# Fitting a nanobody to the helices of SixA

How do you cover a greasy patch of protein that has positive charges along its edge? Hydrophobic side chains favor burial, while charged ones need water or a polar partner. That is the problem posed by a largely helical site on the phosphohistidine phosphatase SixA from Candidatus Jorgensenbacteria, where leucines and aromatic rings lie beside lysines and an arginine.

The target sequence, possibly one domain of the protein: MKIYTIRPGARDNVNADLIRVGRERAYKAGAILQKLGLGEETPLFSSPKQGALQTAEVVKEVCGFQGIAIVGWLDAVYLGDFLKEMFPLLKGMESPAAIFVGHSPHFEALLQAYFSDEISVEDGDVYEIDLDDRTAMKLS

The starting nanobody: EVQLVESGGGLVQAGGSLRLFCAASGFTDDRLFDAWLRQAPGKRREWVALISSGGRTDYADSVKDRFTISRDNAKNTVSLQMNSLKPEDTAIYFCARFTLDLDILWGQGTQVTVSS

A model of the two together, with the target as the first chain:
């Protein structure tokens, strides 16, 4: 099973709407995922925050995914609360891949715990995590 | 079959200290995180502290600088040192192990009661 994580693009300070640079990075993230040839039924999850939803909408359009599932736990304050929700979801999933869009630092912490590396994720960054091969790669 | 068993809970006065232990019965080499969570009466189970397989630690803001999570691999135990305890720390404390297979192993919990 592979997980793809996307950091939302840059946003304004008023409505948390994506700005032009943030929209460009969202399109680049979508283009990266499109080249992977993921099926249109691939689950696409997003934080409820406006910038994440707008990023997920761009990715959905570029890749032709069927829909966006909104999950509030992507915005959990603590890593333990995030893991408590993510683990059962992924374990019960039948899809070979899932995509998560959000500003959550918890995927960075998961990457650091799994690979013991210092990792810094920037706006629009795309990571692939392969749970079977125990590998992770920055695609962006 | 791996089981997690908590111990060290009890009654303590505010300002006091307590040390909780979590012992794993059996071997797991797929551990990703060990954690302590707690549940106060009428509240949701909340995260308290965690330690990664690489030894990195993190804490909830409410316990930072008062609680310390540590691991003893030789004894297959994880512990939580709780200092400067407050009445709001009263809860059932659970240890958990997050595994690479996306499993969460839970202990049964141990009661901590902090009197004023």
């Amino acid at each position: 099973m592979k997980i793809y994580t996307i950091r939302p693009g840059a946003r304004d300070n008023v409505n948390a709407d994506l700005i032009r640079v943030g929209r460009e990075r969202a399109y680049k993230a979508g283009a990266i995922l499109q080249k992977l040839g993921l099926g249109e039924e691939t689950p696409l999850f997003s934080s409820p925050k406006q910038g994440a939803l707008q990023t997920a909408e761009v990715v959905k359009e570029v890749c032709g995914f069927q829909g966006i599932a909104i999950v509030g736990w992507l915005d959990a304050v603590y890593l333990g609360d995030f893991l408590k929700e993510m683990f059962p979801l992924l374990k019960g999933m039948e899809s070979p891949a899932a995509i998560f869009v959000g500003h959550s630092p918890h995927f960075e912490a998961l990457l650091q715990a799994y690979f013991s590396d210092e990792i810094s994720v920037e706006d629009g960054d795309v990571y692939e995590i392969d749970l079977d091969d125990r590998t992770a790669m920055k695609l962006s | 079959e791996v089981q997690l068993v908590e111990s060290g809970g009890g009654l303590v006065q505010a300002g006091g200290s307590l040390r909780l232990f979590c012992a794993a019965s059996g071997f797991t080499d797929d551990r990703l995180f060990d954690a302590w969570l707690r549940q106060a009466p009428g509240k949701r189970r909340e995260w308290v502290a965690l330690i990664s397989s690489g030894g990195r630690t993190d804490y909830a803001d409410s316990v930072k600088d008062r609680f310390t999570i540590s691991r003893d691999n030789a004894k297959n135990t994880v512990s939580l040192q709780m200092n400067s305890l407050k009445p709001e720390d009263t809860a059932i404390y659970f240890c958990a192990r997050f595994t690479l297979d996306l499993d969460i192993l839970w202990g049964q919990g141990t009661q901590v009661t902090v009197s004023s």

Every structure and outcome here comes from computation, and none has been measured in a lab. Numbering runs sequentially along each chain, without an antibody scheme. All substitutions are in the binder's loops, CDR1 to CDR3, and each variant is built on and compared with the best design so far, called the reference.

## 1. Positions 56 and 103

What happens with R to T at position 56 and D to V at position 103? In CDR2, R56 hydrogen bonds to target Q112. In CDR3, D103 forms a salt bridge with target K91.

Result: A large predicted loss, so the starting design remains the reference. The variant cannot be placed reliably on the target. Valine cannot form a salt bridge, which may matter, but either substitution could be responsible.

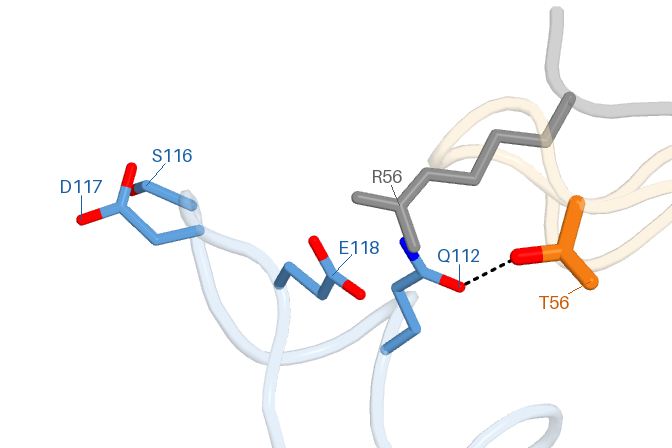
R to T at position 56 near target Q112 and D117, with the old side chain gray, the new one orange and target residues blue. Dashes in these pictures mark polar contacts in a single prediction; the description keeps to bonds found in a majority of the models.

## 2. Positions 98 and 102

How does CDR3 respond to F to Y at position 98 and L to H at position 102? F98 rests against target L83, K84 and F87, and L102 against target F87, L90 and K91.

Result: Predicted affinity decreases sharply, and neither change is kept. No dependable complex emerges. Both substitutions bring polar groups to mostly hydrophobic contacts, where shedding water may be costly.

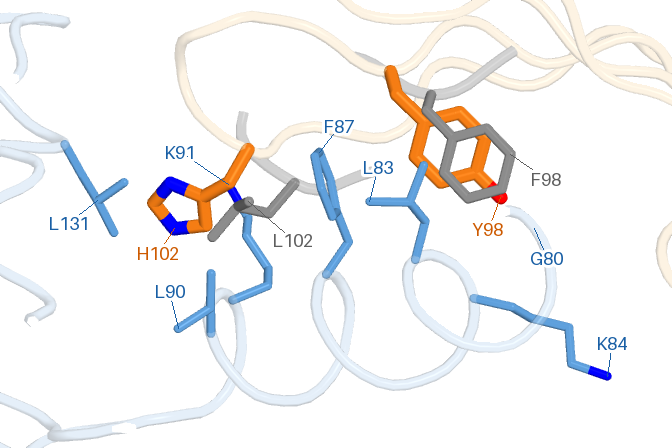
F to Y at position 98 and L to H at position 102, with target L83, F87 and L90.

## 3. Positions 32 and 100

What comes of L to V at position 32 and L to I at position 100? In CDR1, L32 touches target A113 and Y114. In CDR3, L100 touches target Y114 and R134.

Result: A predicted gain, making this variant the reference. Both positions keep their partners, while V32 adds target F87 and I100 gains a backbone hydrogen bond with target Y114. Binder D58 and D61 also gain hydrogen bonds to target L79 and Y78, respectively. Side chains that branch closer to the backbone may seat the binder differently, though neither can be credited alone.

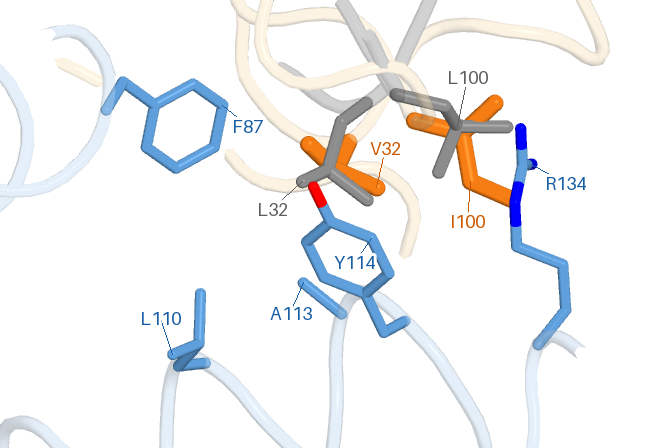
L to V at position 32 and L to I at position 100, with target F87, Y114 and R134.

## 4. Positions 102 and 104

What about L to F at position 102 with I to L at position 104? Both original residues contact target F87, with L102 also meeting target L90 and K91, and I104 meeting target P88.

Result: The pair is expected to hurt considerably and is dropped. F102 reaches target L110 and L131 but leaves K91, which also loses its backbone hydrogen bond with binder D101. L104 has no lasting contact. The larger ring may pull CDR3 out of position.

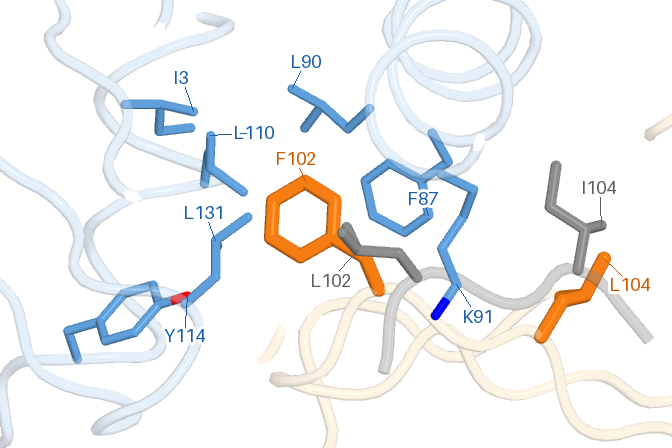
L to F at position 102 and I to L at position 104, with target F87, L90 and L131.

## 5. Positions 56 and 98

What follows from R to F at position 56 and F to V at position 98? In the current reference, R56 lies against target P105, and F98 against target L83, K84 and F87.

Result: Predicted affinity decreases steeply, and the reference stands. The binding geometry is uncertain. Valine may be too small to replace the ring at 98, although the new ring at 56 could also interfere.

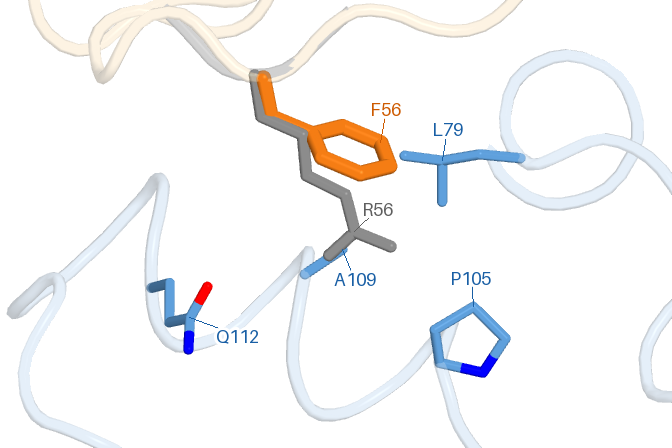
R to F at position 56, overlaid on the earlier design's pose, with target P105, A109 and Q112.

## 6. Positions 33 and 103

How do F to Y at position 33 and D to H at position 103 fare? F33 in CDR1 sits among target L79, L83, L110 and A113, while D103 pairs with target K91.

Result: A large predicted loss rules out this variant, which has no reliable placement. Tyrosine may bury a hydroxyl among nonpolar groups, and histidine lacks the negative charge that complements lysine.

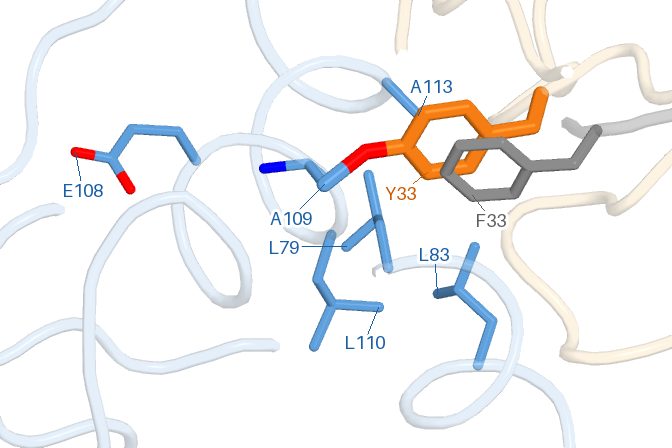
F to Y at position 33, with target L79, L83, L110 and A113.

## 7. Positions 32 and 56

What is the effect of V to S at position 32 and R to M at position 56? V32 contacts target F87, A113 and Y114, and R56 contacts target P105.

Result: Predicted affinity increases, and both substitutions enter the reference. S32 only grazes target Y114, while M56 settles against target A109. Binder D29 gains a salt bridge with target R134, and binder R31 now leans on target Y114 and hydrogen bonds to its backbone. Serine may let CDR1 rearrange, and flexible, uncharged methionine may suit the alanine surface, but their effects cannot be separated.

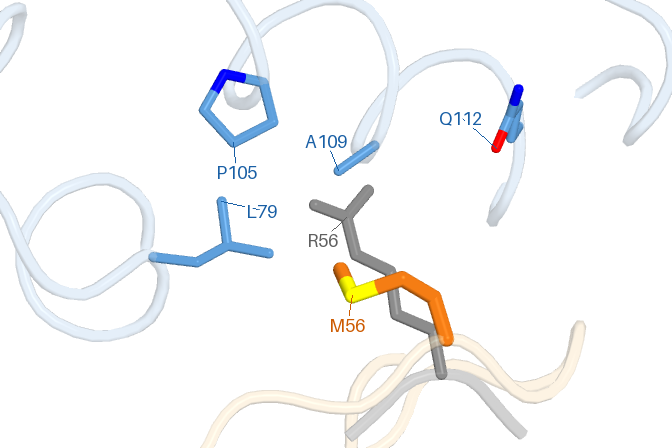
R to M at position 56, with target L79, P105 and A109.

## 8. Positions 52 and 101

What do S to A at position 52 and D to P at position 101 do? S52 brushes target A113. D101 has a backbone hydrogen bond with target K91 and a salt bridge with target R134.

Result: They are expected to hurt greatly, so neither stays. A52 remains peripheral, while P101 trades its polar contacts for target L131. Binder R31 shifts its hydrogen bonding from target Y114 to Q112 and A113, and binder T99 loses its bond to Y114. Proline, lacking both charge and a backbone NH, seems the likelier cause.

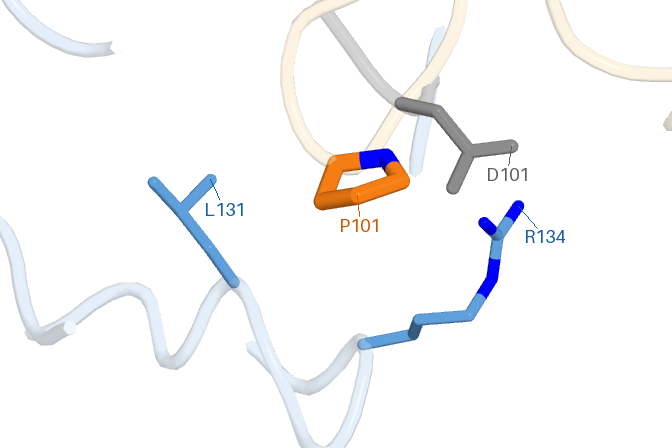
D to P at position 101, with target L131 and R134.

## 9. Positions 31 and 50

What changes with R to T at position 31 and L to H at position 50? R31 touches target Y114 and bonds to its backbone, but lies near the like charge of target R134. L50 contacts target L79.

Result: The predicted loss is large, and the reference is unchanged. T31 still touches target Y114 without the hydrogen bond, and H50 finds no stable partner. Binder F33 loses target A109 and L110, and binder D58 loses its bond to target L79. These costs apparently outweigh any relief from charge repulsion.

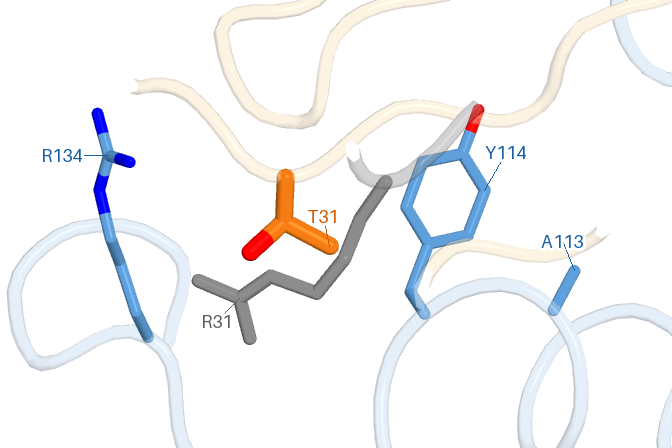
R to T at position 31, with target A113, Y114 and R134.

## 10. Positions 33 and 102

Where do F to E at position 33 and L to I at position 102 lead? F33 now contacts target L79, L83, A109, L110, A113 and Y114. L102 meets target F87, L90 and K91.

Result: Predicted affinity decreases greatly, and the variant is set aside. Its structure is too uncertain to read contacts from, but a carboxylate in a hydrophobic pocket is a plausible problem. Isoleucine's different shape may contribute.

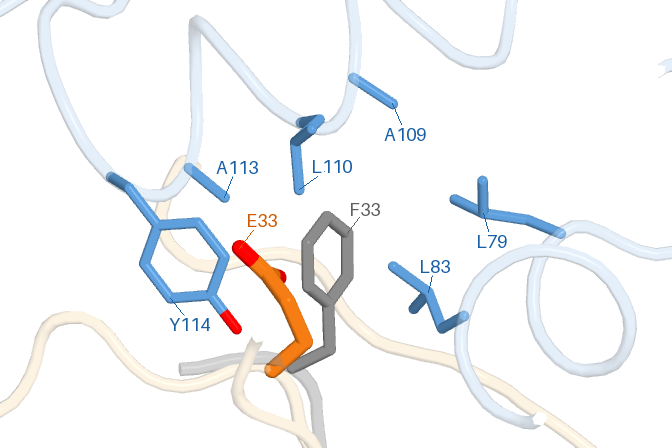
F to E at position 33, overlaid on the earlier design's pose, with target L79, L83 and L110.

## 11. Positions 50 and 102

What happens with L to F at position 50 and L to F at position 102? L50 rests on target L79, and L102 on target F87, L90 and K91.

Result: A large predicted loss means both leucines stay. F50 retains target L79, while F102 exchanges target K91 for L131. Binder R31 moves its hydrogen bond from target Y114 to Q112. The extra bulk may disturb the fit even though the chemistry remains hydrophobic.

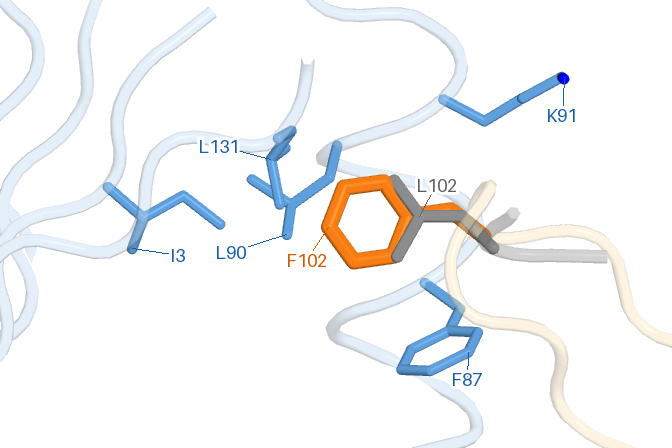
L to F at position 102, with target F87, L90, K91 and L131.

## 12. Positions 102 and 103

How about L to Y at position 102 and D to V at position 103? L102 lies against target F87, L90 and K91, and D103 pairs with that lysine's charge.

Result: This combination is expected to hurt substantially and is discarded. Y102 keeps the old partners and adds target L131, but V103 offers target K91 only nonpolar contact. Binder D29 also loses its salt bridge, and binder F33 loses target L110 and Y114. The added contact probably cannot repay these losses.

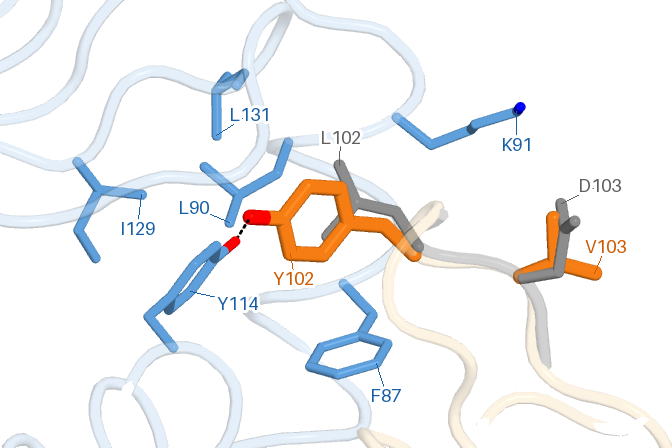
L to Y at position 102 and D to V at position 103, with target F87, K91 and L131.

## 13. Positions 59 and 100

What comes of Y to L at position 59 and I to F at position 100? Y59 in CDR2 skims target Y78, while I100 contacts target Y114 and R134.

Result: Predicted affinity is essentially unchanged, so the reference is retained. L59 stays marginal, and F100 adds target F115 to the existing partners. Position 100 seems to have room for a ring, with no evident benefit in this pairing.

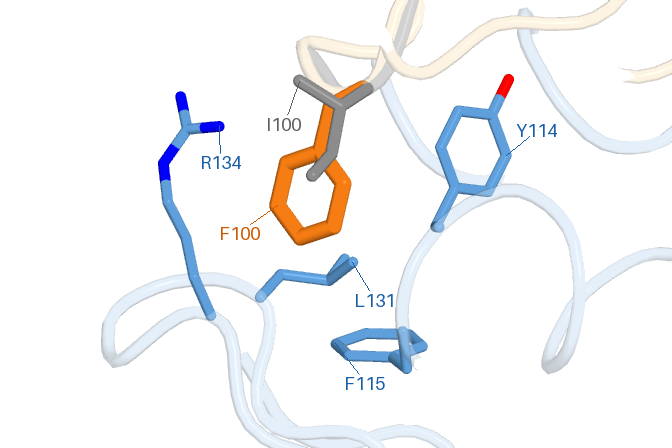
I to F at position 100, with target Y114, F115 and R134.

## 14. Positions 29 and 33

How does CDR1 respond to D to W at position 29 and F to L at position 33? D29 forms a salt bridge with target R134, and F33 spans the pocket from target L79 to Y114.

Result: Predicted affinity decreases sharply, and both changes are left behind. W29 makes no consistent contact, and L33 reaches only target L83, A113 and Y114. Binder R31 and T99 lose their hydrogen bonds to Y114. An underfilled pocket and the missing salt bridge could each contribute.

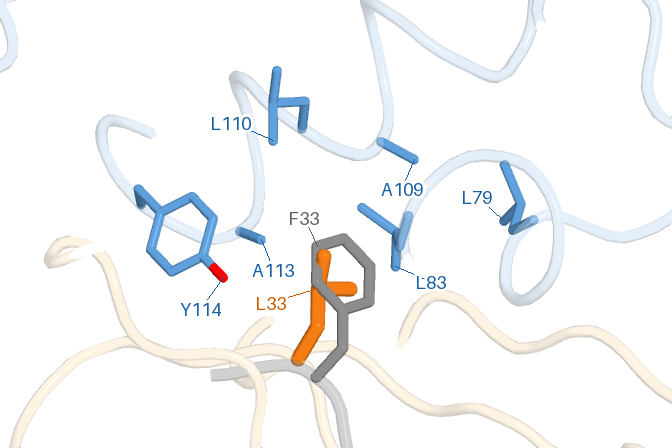
F to L at position 33, with target L79, L83, A113 and Y114.

## 15. Positions 59 and 101

What follows from Y to S at position 59 and D to Y at position 101? Y59 has only glancing contact with target Y78. D101 makes a backbone hydrogen bond with target K91 and a salt bridge with target R134.

Result: The variant shows a large predicted loss and is not kept. No trustworthy arrangement is found. Since position 59 contacts so little, losing the aspartate is the more likely explanation.

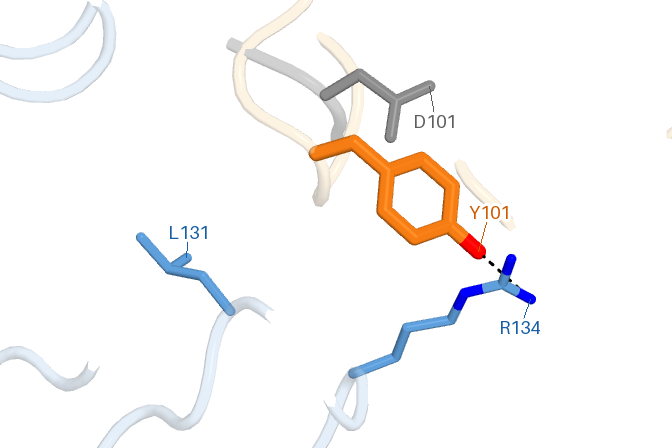
D to Y at position 101, with target L131 and R134.

## 16. Positions 50 and 53

What do L to E at position 50 and S to L at position 53 do to CDR2? L50 touches target L79, and S53 hydrogen bonds to the backbone of target A113.

Result: They are expected to hurt severely, and the reference holds. The complex cannot be modelled with confidence. Glutamate would put a charge beside a leucine, and leucine at 53 has no hydroxyl for hydrogen bonding, so both are plausible causes.

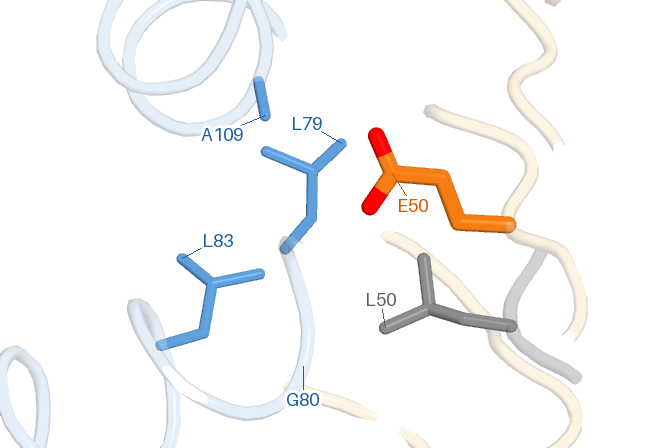
L to E at position 50, with target L79, G80 and L83.

## 17. Positions 33 and 99

How do F to R at position 33 and T to F at position 99 fare? F33 occupies the pocket around target L83 and L110, while T99 has a backbone hydrogen bond with target Y114.

Result: A large predicted loss, and neither is adopted. The binder's placement is unresolved. Arginine probably suits the nonpolar pocket poorly, and a ring at 99 might crowd CDR3.

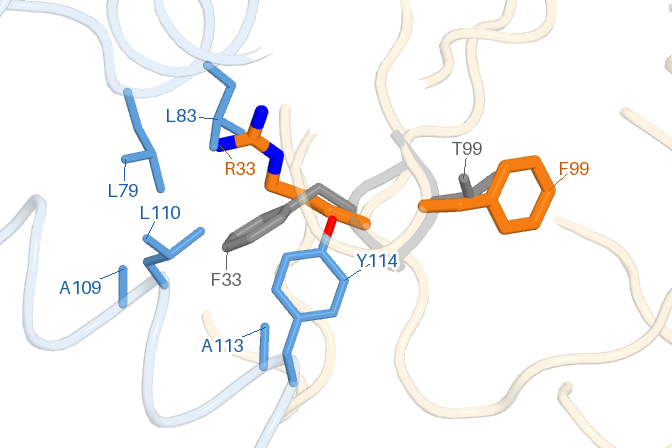
F to R at position 33 and T to F at position 99, overlaid on the earlier design's pose, with target L83, L110 and Y114.

## 18. Positions 98 and 100

What is the effect of F to I at position 98 and I to L at position 100? F98 contacts target L83, K84 and F87 and has a backbone hydrogen bond with target Y114. I100 touches target Y114 and R134.

Result: Predicted affinity decreases greatly, leaving the reference in place. L100 keeps the same partners, but I98 loses target K84 and the hydrogen bond. Binder F33, T99 and I104 lose contacts with target L79, Y114 and F87, respectively. The ring at 98 may therefore support its neighbors too.

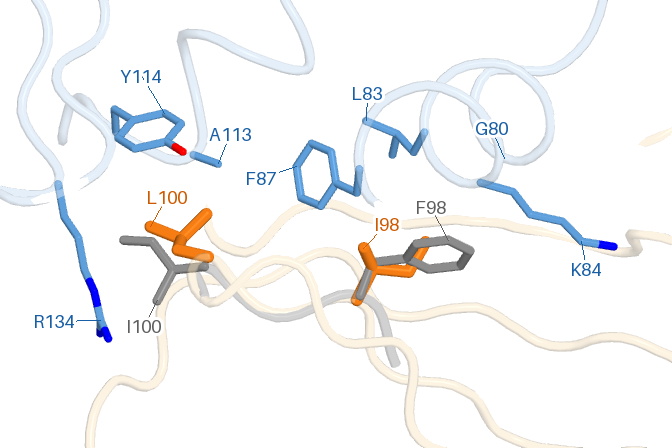
F to I at position 98 and I to L at position 100, with target L83, K84, F87 and Y114.

## The resulting design

The best design is variant 7: EVQLVESGGGLVQAGGSLRLFCAASGFTDDRSFDAWLRQAPGKRREWVALISSGGMTDYADSVKDRFTISRDNAKNTVSLQMNSLKPEDTAIYFCARFTIDLDILWGQGTQVTVSS

Relative to the start, it carries L to S at position 32, R to M at position 56 and L to I at position 100. Together they give a large predicted gain and a confidently modelled interface.

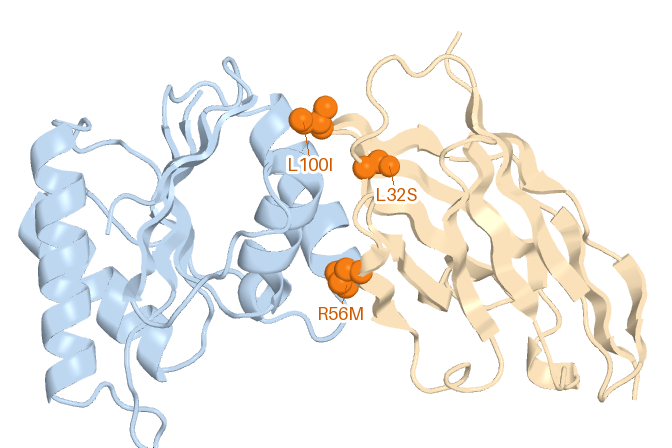
The whole final complex, with the target pale blue, the binder pale orange and side chains that differ from the start as orange spheres.

## What this target wants

Because substitutions come in pairs, preferences at single positions are inferences. The predictions favor a closely fitted hydrophobic center: binder F33 between the target helices bearing L83 and A113, and binder F98, L102 and I104 around target F87. Binder L50 and M56 extend this cover to target L79 and A109.

Around that center, they favor aspartates facing positive charges, with binder D29 and D101 at target R134 and binder D103 at target K91. They also favor preserving the hydrogen bonds from binder R31, F98 and T99 to target Y114, and from binder S53 and D58 to the target backbone.

There appears to be some freedom in the binder at position 32, where small serine fits, at peripheral position 59, and at position 100, which accepts isoleucine or phenylalanine. The predictions argue against polar or smaller replacements for the rings at 33 and 98, aromatic bulk at 50 and 102, charge in the hydrophobic center, and removal of the aspartates along its edge.